The surface covered by this nanobody (VHH) was an exposed β-strand and a neighbouring helix of a bacterial PqqD family protein. The binding outcomes below, like the structures behind them, were estimated by computation and have not been measured.

Target sequence: MVEATDPEKVQLCSRLRHRTVGDEGVLVHLQNGRVLVVNEVANYCVQALDRQPMTVAELADLVAREFAVEAAQARVDVTAFLEQMRAEQAIESVADANDVRS

Starting nanobody sequence: QVQLVEYGGGSVQAGGYLRLSCVASGSVSSINEMGWYRQAPGKERELVASISNDGSIKYADSVKGRFTISRDNAKNTVYLQMNSLKPEDTAVYYCAAFKYGPVSVDYWGQGTQVTVSS

Predicted structure:
């Protein structure tokens, strides 16, 4: 897949449940029963994605502002977070969500 | 997601040796730590040995000097060499893999029986 000039938006999988516990998050993937623990920054991203689909750039901007980190570092952190979430089937692209519905 | 499969369990006499291996498959590139835990009947599961991606190794006090953990990164495999086995080492041995970071997840194998007879 070619890197698109129109950045892909991602969203939480519809069967993912989440709850904040202290500063962190606990996620339950209802389809496979897996429990994930996310740190404060990742939980912030989960909450943002719960409100609306977002691109990597949009999430990185939010993280940089909220946690007062440099933009480049926020981009690295969000990219790693999204890769980990995708590996656990906890996020999907908006295009993939449309495929599941059809 | 990660699947773990253990090999090498069995029965030996005290003073003997066994070598366990655990093969990880699936989304293995983000695994931060792999290791071995064991559970004897009526006891809690306990750490035996673990190895982190940075090469850091931990051992339970009860196995230091007798057990050696090692890893083959190319095969996503972790080994436990168990020497000078004692009846107290009898347990089901479980492979575990852990992802740490912004997202943390643990995975467990089904376990392999190790029996050490006196």
């Amino acid at each position: 897949m070619v890197e698109a000039t129109d950045p892909e938006k991602v969203q939480l999988c519809s069967r993912l449940r989440h709850r904040t516990v202290g500063d962190e998050g606990v996620l339950v993937h209802l389809q496979n029963g897996r429990v994930l623990v996310v740190n404060e920054v990742a939980n912030y991203c989960v909450q943002a994605l719960d409100r609306q689909p977002m691109t990597v750039a949009e999430l990185a901007d939010l993280v940089a502002r909220e946690f007062a980190v440099e933009a480049a570092q926020a981009r690295v952190d969000v990219t790693a977070f999204l890769e980990q979430m995708r590996a656990e089937q906890a996020i999907e692209s908006v295009a993939d969500a449309n495929d599941v519905r059809s | 997601q990660v699947q773990l499969v253990e090999y090498g369990g069995g029965s030996v006499q005290a003073g003997g040796y066994l070598r366990l291996s655990c093969v990880a498959s699936g989304s293995v590139s983000s695994i931060n730590e792999m290791g071995w835990y064991r559970q004897a009947p009526g006891k809690e599961r306990e750490l035996v040995a673990s190895i982190s991606n940075d090469g850091s190794i931990k051992y339970a006090d009860s196995v230091k000097g007798r057990f050696t953990i090692s890893r083959d990164n190319a095969k996503n495999t972790v080994y436990l060499q168990m020497n000078s086995l004692k009846p107290e080492d009898t347990a089901v041995y479980y492979c575990a893999a852990f992802k740490y970071g912004p997202v943390s997840v643990d995975y467990w194998g089904q376990g392999t029986q190790v029996t050490v007879s006196s």

Numbering is sequential along each chain and follows no antibody scheme. In the starting model, the binder's CDR3 lay along the target strand, with Pro102 and Ser104 making backbone hydrogen bonds to the target's Asn39 and Val37. Between them, Val103 nestled against Leu36 and Val38 of the strand and Phe81, Gln84 and Met85 of the helix. The binder's Lys99, Val105 and Tyr107 all met the target's Glu88, while framework residue Gln1 hydrogen-bonded to the target's Ala87 and Gln89. Each step altered the best design so far and was compared with it.

The first step, G101L/S104R in CDR3, was predicted to weaken binding greatly. Gly101 had only grazed the target's Asn39, whereas Ser104 had paired with the backbone of Val37. The variant could not be placed on the target with confidence. Two much larger side chains may have crowded the strand pairing, and the starting design was retained.

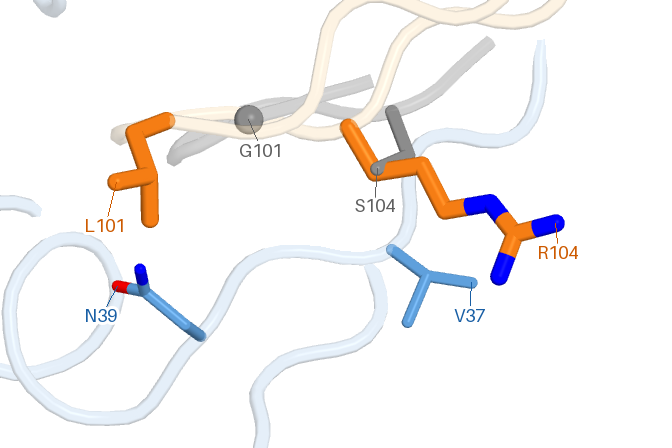
S104R and G101L near target Val37 and Asn39, with old side chains in gray, new ones in orange and target residues in blue. These views use one predicted model apiece and draw its polar contacts as dashes; the text counts only contacts that most of the models share.

P102I/V105P also weakened predicted binding sharply and was dropped. Pro102 had bonded to the backbone of the target's Asn39, and Val105 had rested on Arg34, Leu36 and Glu88. No reliable complex emerged. Proline lacks an amide hydrogen and restricts the backbone, so it may suit the extended chain at 105 poorly, although the change at 102 could also have contributed.

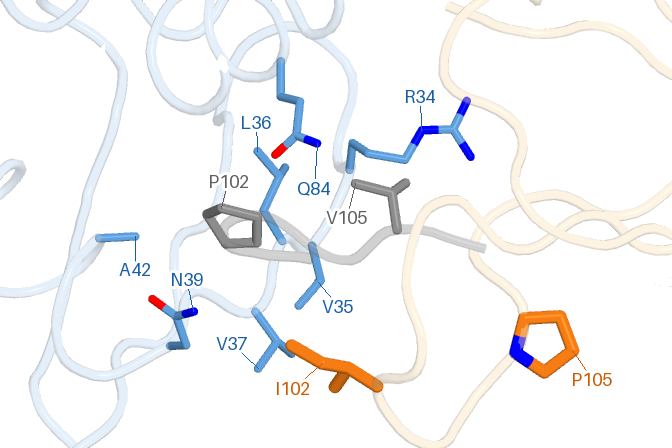
P102I and V105P laid onto the earlier design's pose, near target Arg34, Leu36, Asn39 and Gln84.

V28T/D54G/G101D/P102Y was predicted to strengthen binding and became the best design so far. Tyr102 kept the backbone bond to the target's Asn39, lay against Asp77, Ala80, Phe81 and Gln84, and hydrogen-bonded to Asp77 and Gln84. Asp101 also touched and hydrogen-bonded to Gln84. Positions 28 in CDR1 and 54 in CDR2 had no steady contact before or after. Wider coverage of the partly polar helix was the likely benefit, though no single change could be credited.

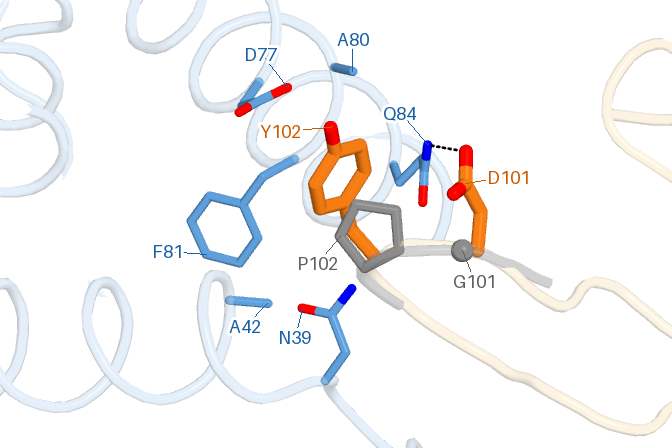
P102Y and G101D with target Asn39, Asp77, Ala80, Phe81 and Gln84.

With Y102F/S104L, predicted binding weakened markedly, and the variant was set aside. Phenylalanine lacked the hydroxyl with which Tyr102 could bond to the target's Asp77, and leucine added bulk where Ser104 had paired with Val37. The binding mode became uncertain. Since the starting design had docked without a hydroxyl at 102, the leucine may have shared the blame.

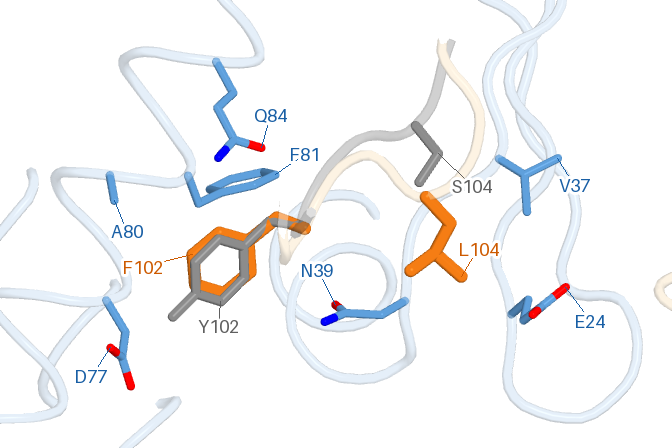
Y102F and S104L near target Val37, Asp77, Phe81 and Gln84.

S27P/K99N/Y102L/Y107A was predicted to weaken binding severely and was not kept. It removed Lys99's salt bridge to the target's Glu88, Tyr102's ring from the helix, and the Tyr107 side chain that had met Arg34 and Glu88. Ser27 in CDR1 had merely brushed Ala87 and Glu88. With no dependable model of the complex, these losses could not be weighed separately.

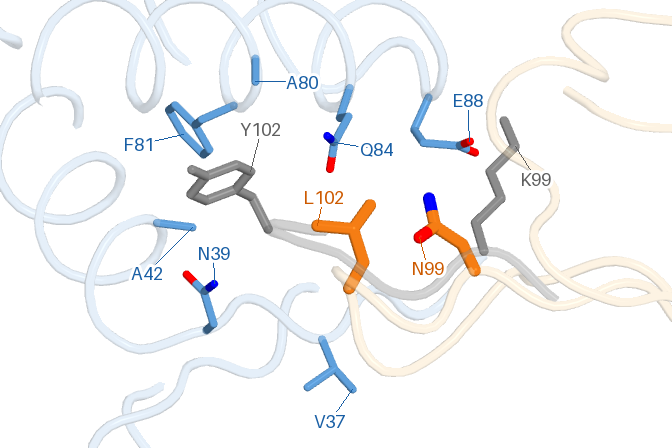
Y102L and K99N laid onto the earlier design's pose, near target Ala80, Phe81, Gln84 and Glu88.

D101T/V103S likewise led to much weaker predicted binding and was discarded. Asp101 had bonded to the target's Gln84, and Val103 had occupied the largely hydrophobic groove between strand and helix. The variant found no convincing position. Serine would fill that groove less well and bring a hydroxyl among nonpolar groups, a plausible cause of the loss.

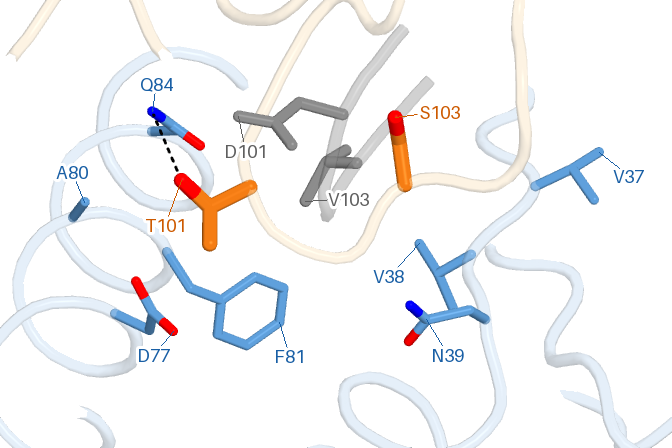
V103S and D101T near target Val38, Asn39, Phe81 and Gln84.

N32T/V105T was predicted to strengthen binding, and both changes were carried forward. The binder's position 32, in CDR1, had no steady contact with either side chain. Thr105 still touched the target's Leu36 and gave up valine's packing on Arg34 and Glu88, hydrogen-bonding instead to Arg34 and the backbone of Val35. The binder's Asp106 also gained a backbone hydrogen bond with Arg34. Threonine has valine's branched shape with a hydroxyl in place of a methyl, which probably suited this polar end of the strand.

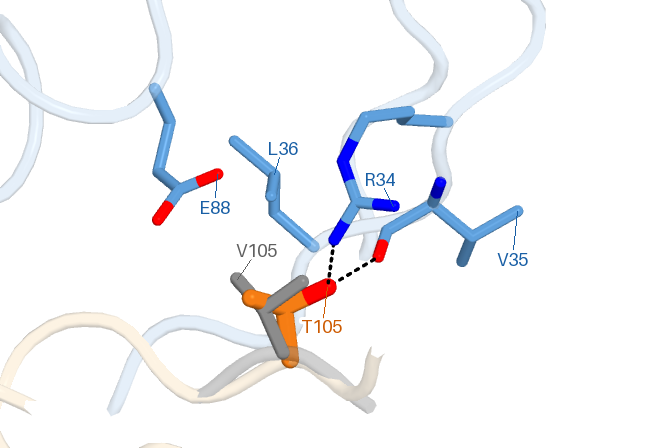
V105T with target Arg34, Val35, Leu36 and Glu88.

K99S/S104Q weakened predicted binding substantially and was rejected. Serine could not replace Lys99's salt bridge to the target's Glu88, and glutamine lengthened the side chain at the position paired with Val37. No trustworthy placement was found. Enlarging Ser104 had again accompanied a large loss, though never as the only change.

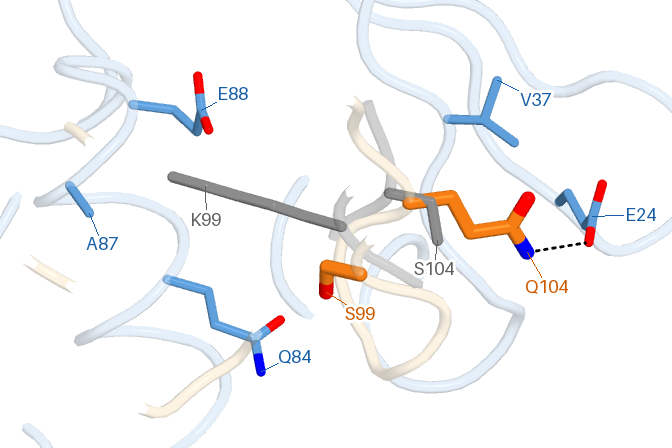
S104Q and K99S near target Glu24, Val37, Gln84 and Glu88.

For S27T/V103L, binding was predicted to weaken steeply, so the best design so far stood. Ser27 had made only glancing contact with the target's Ala87, while Val103 had sat among Leu36, Val38, Phe81, Gln84 and Met85. The variant's position was unresolved. Leucine is hydrophobic but longer than valine, suggesting that fit in the groove mattered as well as nonpolar character.

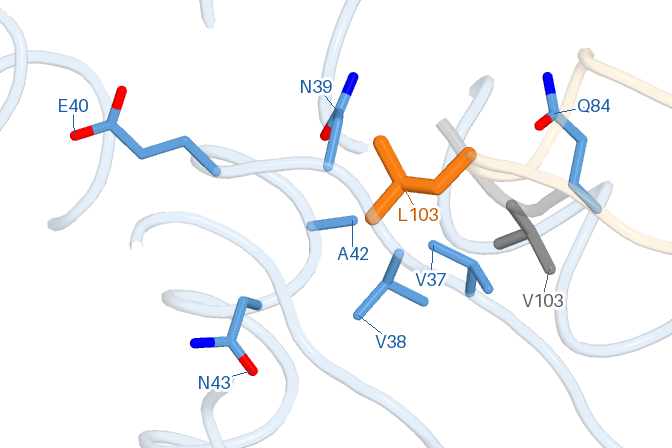
V103L laid onto the earlier design's pose, near target Val37, Val38, Asn39 and Gln84.

Y102L/D106Y was predicted to weaken binding considerably and went no further. Leucine offered neither Tyr102's flat ring against the target helix nor its hydroxyl for Asp77. Asp106 had bonded to the target's Arg34 through the backbone, and tyrosine removed a negative charge near that arginine. Either change might explain why the complex could no longer be modelled reliably.

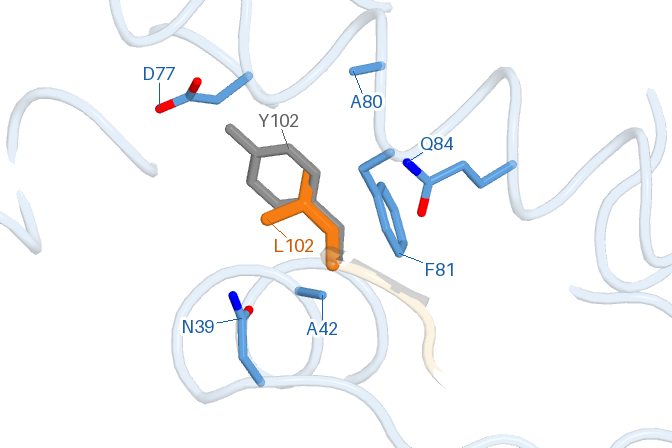
Y102L with target Asn39, Asp77, Ala80, Phe81 and Gln84.

V103I/Y107P greatly weakened predicted binding and was abandoned. Isoleucine added just one carbon to Val103 in the groove, while proline removed Tyr107's packing on the target's Arg34 and its hydrogen bond to Glu88. The docking was uncertain, and because proline could also have distorted CDR3, this step did not show that isoleucine alone was too large.

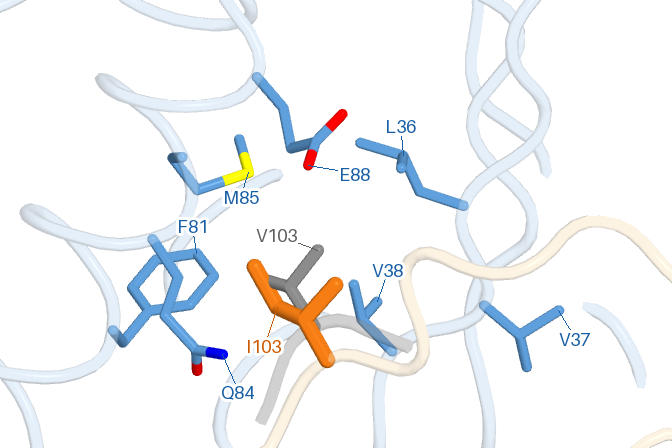
V103I among target Leu36, Val38, Phe81, Gln84 and Met85.

S27G/Y102W was predicted to weaken binding by a wide margin and was not adopted. Here the binder remained docked. Trp102 kept the backbone bond to the target's Asn39 and still touched Asp77 and Phe81, but shifted toward Val41, Ala42 and Val78, leaving Ala80 and losing the hydrogen bonds to Asp77 and Gln84. Gly27 no longer reached Ala87. The binder's Asp101 and Gln1 stopped packing on Gln84 and Gln89, respectively, although Tyr107 gained packing on Glu88. The larger ring appeared to trade polar bonds for new packing that did not compensate.

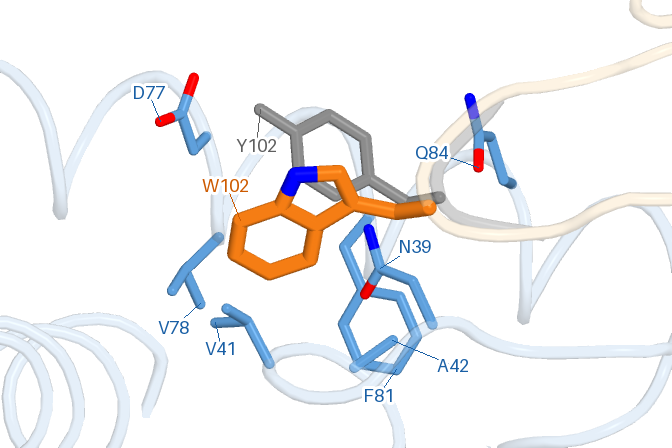
Y102W with target Asn39, Val41, Ala42, Asp77, Val78 and Phe81.

Predicted binding was also far weaker with D101L/V103Y/T105L/Y107R, which was discarded. The leucines could not reproduce Asp101's polar link to the target's Gln84 or Thr105's to Arg34 and Val35. Tyrosine brought a large ring to Val103's groove, and arginine put a positive charge where Tyr107 had rested on Arg34. Any of these might account for the lack of a credible complex.

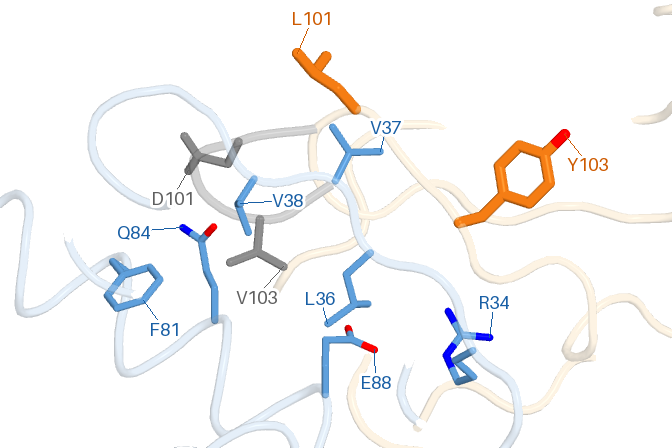
V103Y and D101L laid onto the earlier design's pose, near target Leu36, Val38, Phe81 and Gln84.

K99A/Y102N/V103L/D106N was predicted to weaken binding heavily, leaving the best design so far unchanged. It removed the salt bridge to the target's Glu88, the ring against the helix and the negative charge near Arg34, and again put leucine in the groove. The model settled on no clear arrangement, so the individual effects remained unknown.

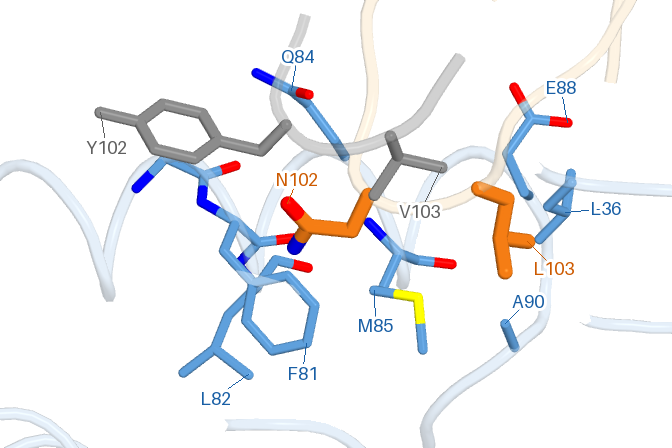
V103L and Y102N laid onto the earlier design's pose, near target Leu36, Phe81, Gln84 and Met85.

M34S/D101G/Y102P/T105V strongly weakened predicted binding and was not retained. Three of these changes restored starting CDR3 residues, and the binder stayed docked. Gly101 lost the target's Gln84, Pro102 kept only the backbone bond to Asn39, and Val105 returned to packing on Arg34, Leu36 and Glu88 without threonine's hydrogen bonds. Asp106's bond to Arg34 also disappeared. This supported the value of the earlier CDR3 gains, although the binder's position 34, in CDR1 and without steady target contact, may have acted through the fold.

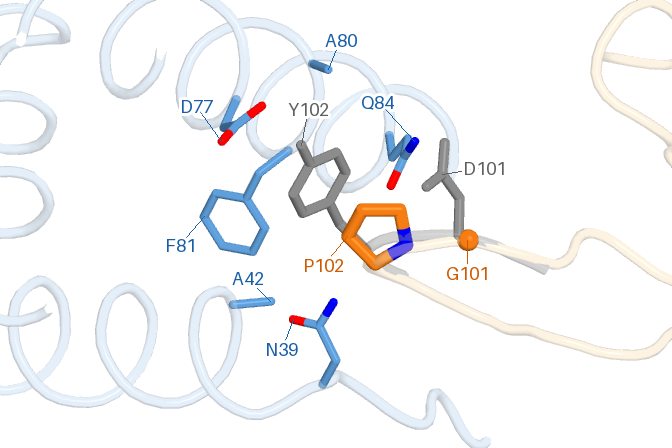
Y102P and D101G with target Asn39, Asp77, Ala80, Phe81 and Gln84.

N53S/Y100R was predicted to strengthen binding and was kept. Neither position 53 in CDR2 nor position 100 in CDR3 touched the target steadily before or after. The only new contact was the binder's Gln1 resting against the target's Arg34, so the contacts did not clearly explain the gain.

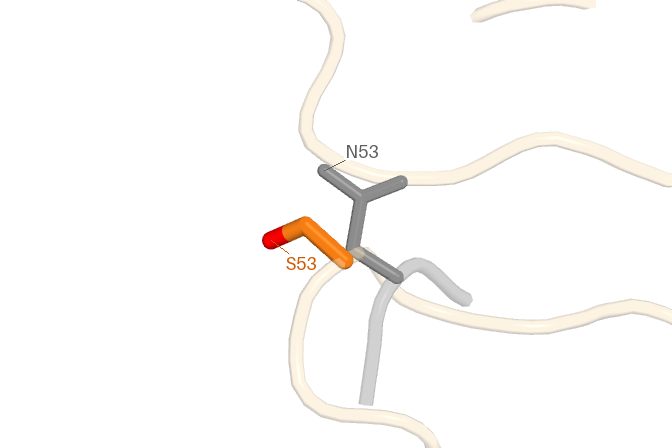
N53S, with no target residue close enough to be drawn.

That variant was the best overall. It carried V28T/N32T/N53S/D54G/Y100R/G101D/P102Y/V105T, had a confidently modelled interface and was predicted to bind far more strongly than the starting design.

Final nanobody sequence: QVQLVEYGGGSVQAGGYLRLSCVASGSTSSITEMGWYRQAPGKERELVASISSGGSIKYADSVKGRFTISRDNAKNTVYLQMNSLKPEDTAVYYCAAFKRDYVSTDYWGQGTQVTVSS

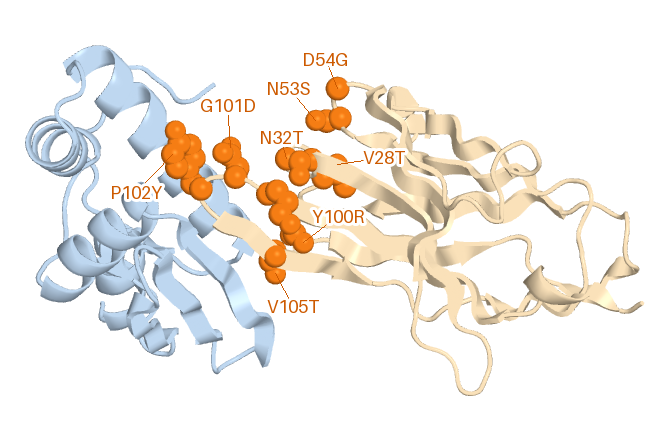
The whole final complex, with the target in pale blue, the binder in pale orange and side chains that differ from the start as orange spheres.

Against this target, the predictions favored a CDR3 that paired its backbone with the exposed strand at Val37 and Asn39 while covering the adjacent helix. They favored a compact, hydrophobic valine at 103 for the groove and a small serine at 104. On the helix, they favored tyrosine at 102, combining ring packing with a hydrogen bond to Asp77, and aspartate at 101 facing Gln84. Near the target's Arg34 and Glu88, the preferred set was a positively charged Lys99, a small hydroxyl-bearing Thr105, Asp106 and an aromatic Tyr107, with Gln1 holding the edge at Ala87 and Gln89.

The modelled results argued against resizing Val103, enlarging Ser104, removing the charge at 99, replacing Tyr102 even with another aromatic residue, and placing proline at 105 or 107. Because every step combined changes, these preferences were inferred from groups of changes, and none was established for a single residue.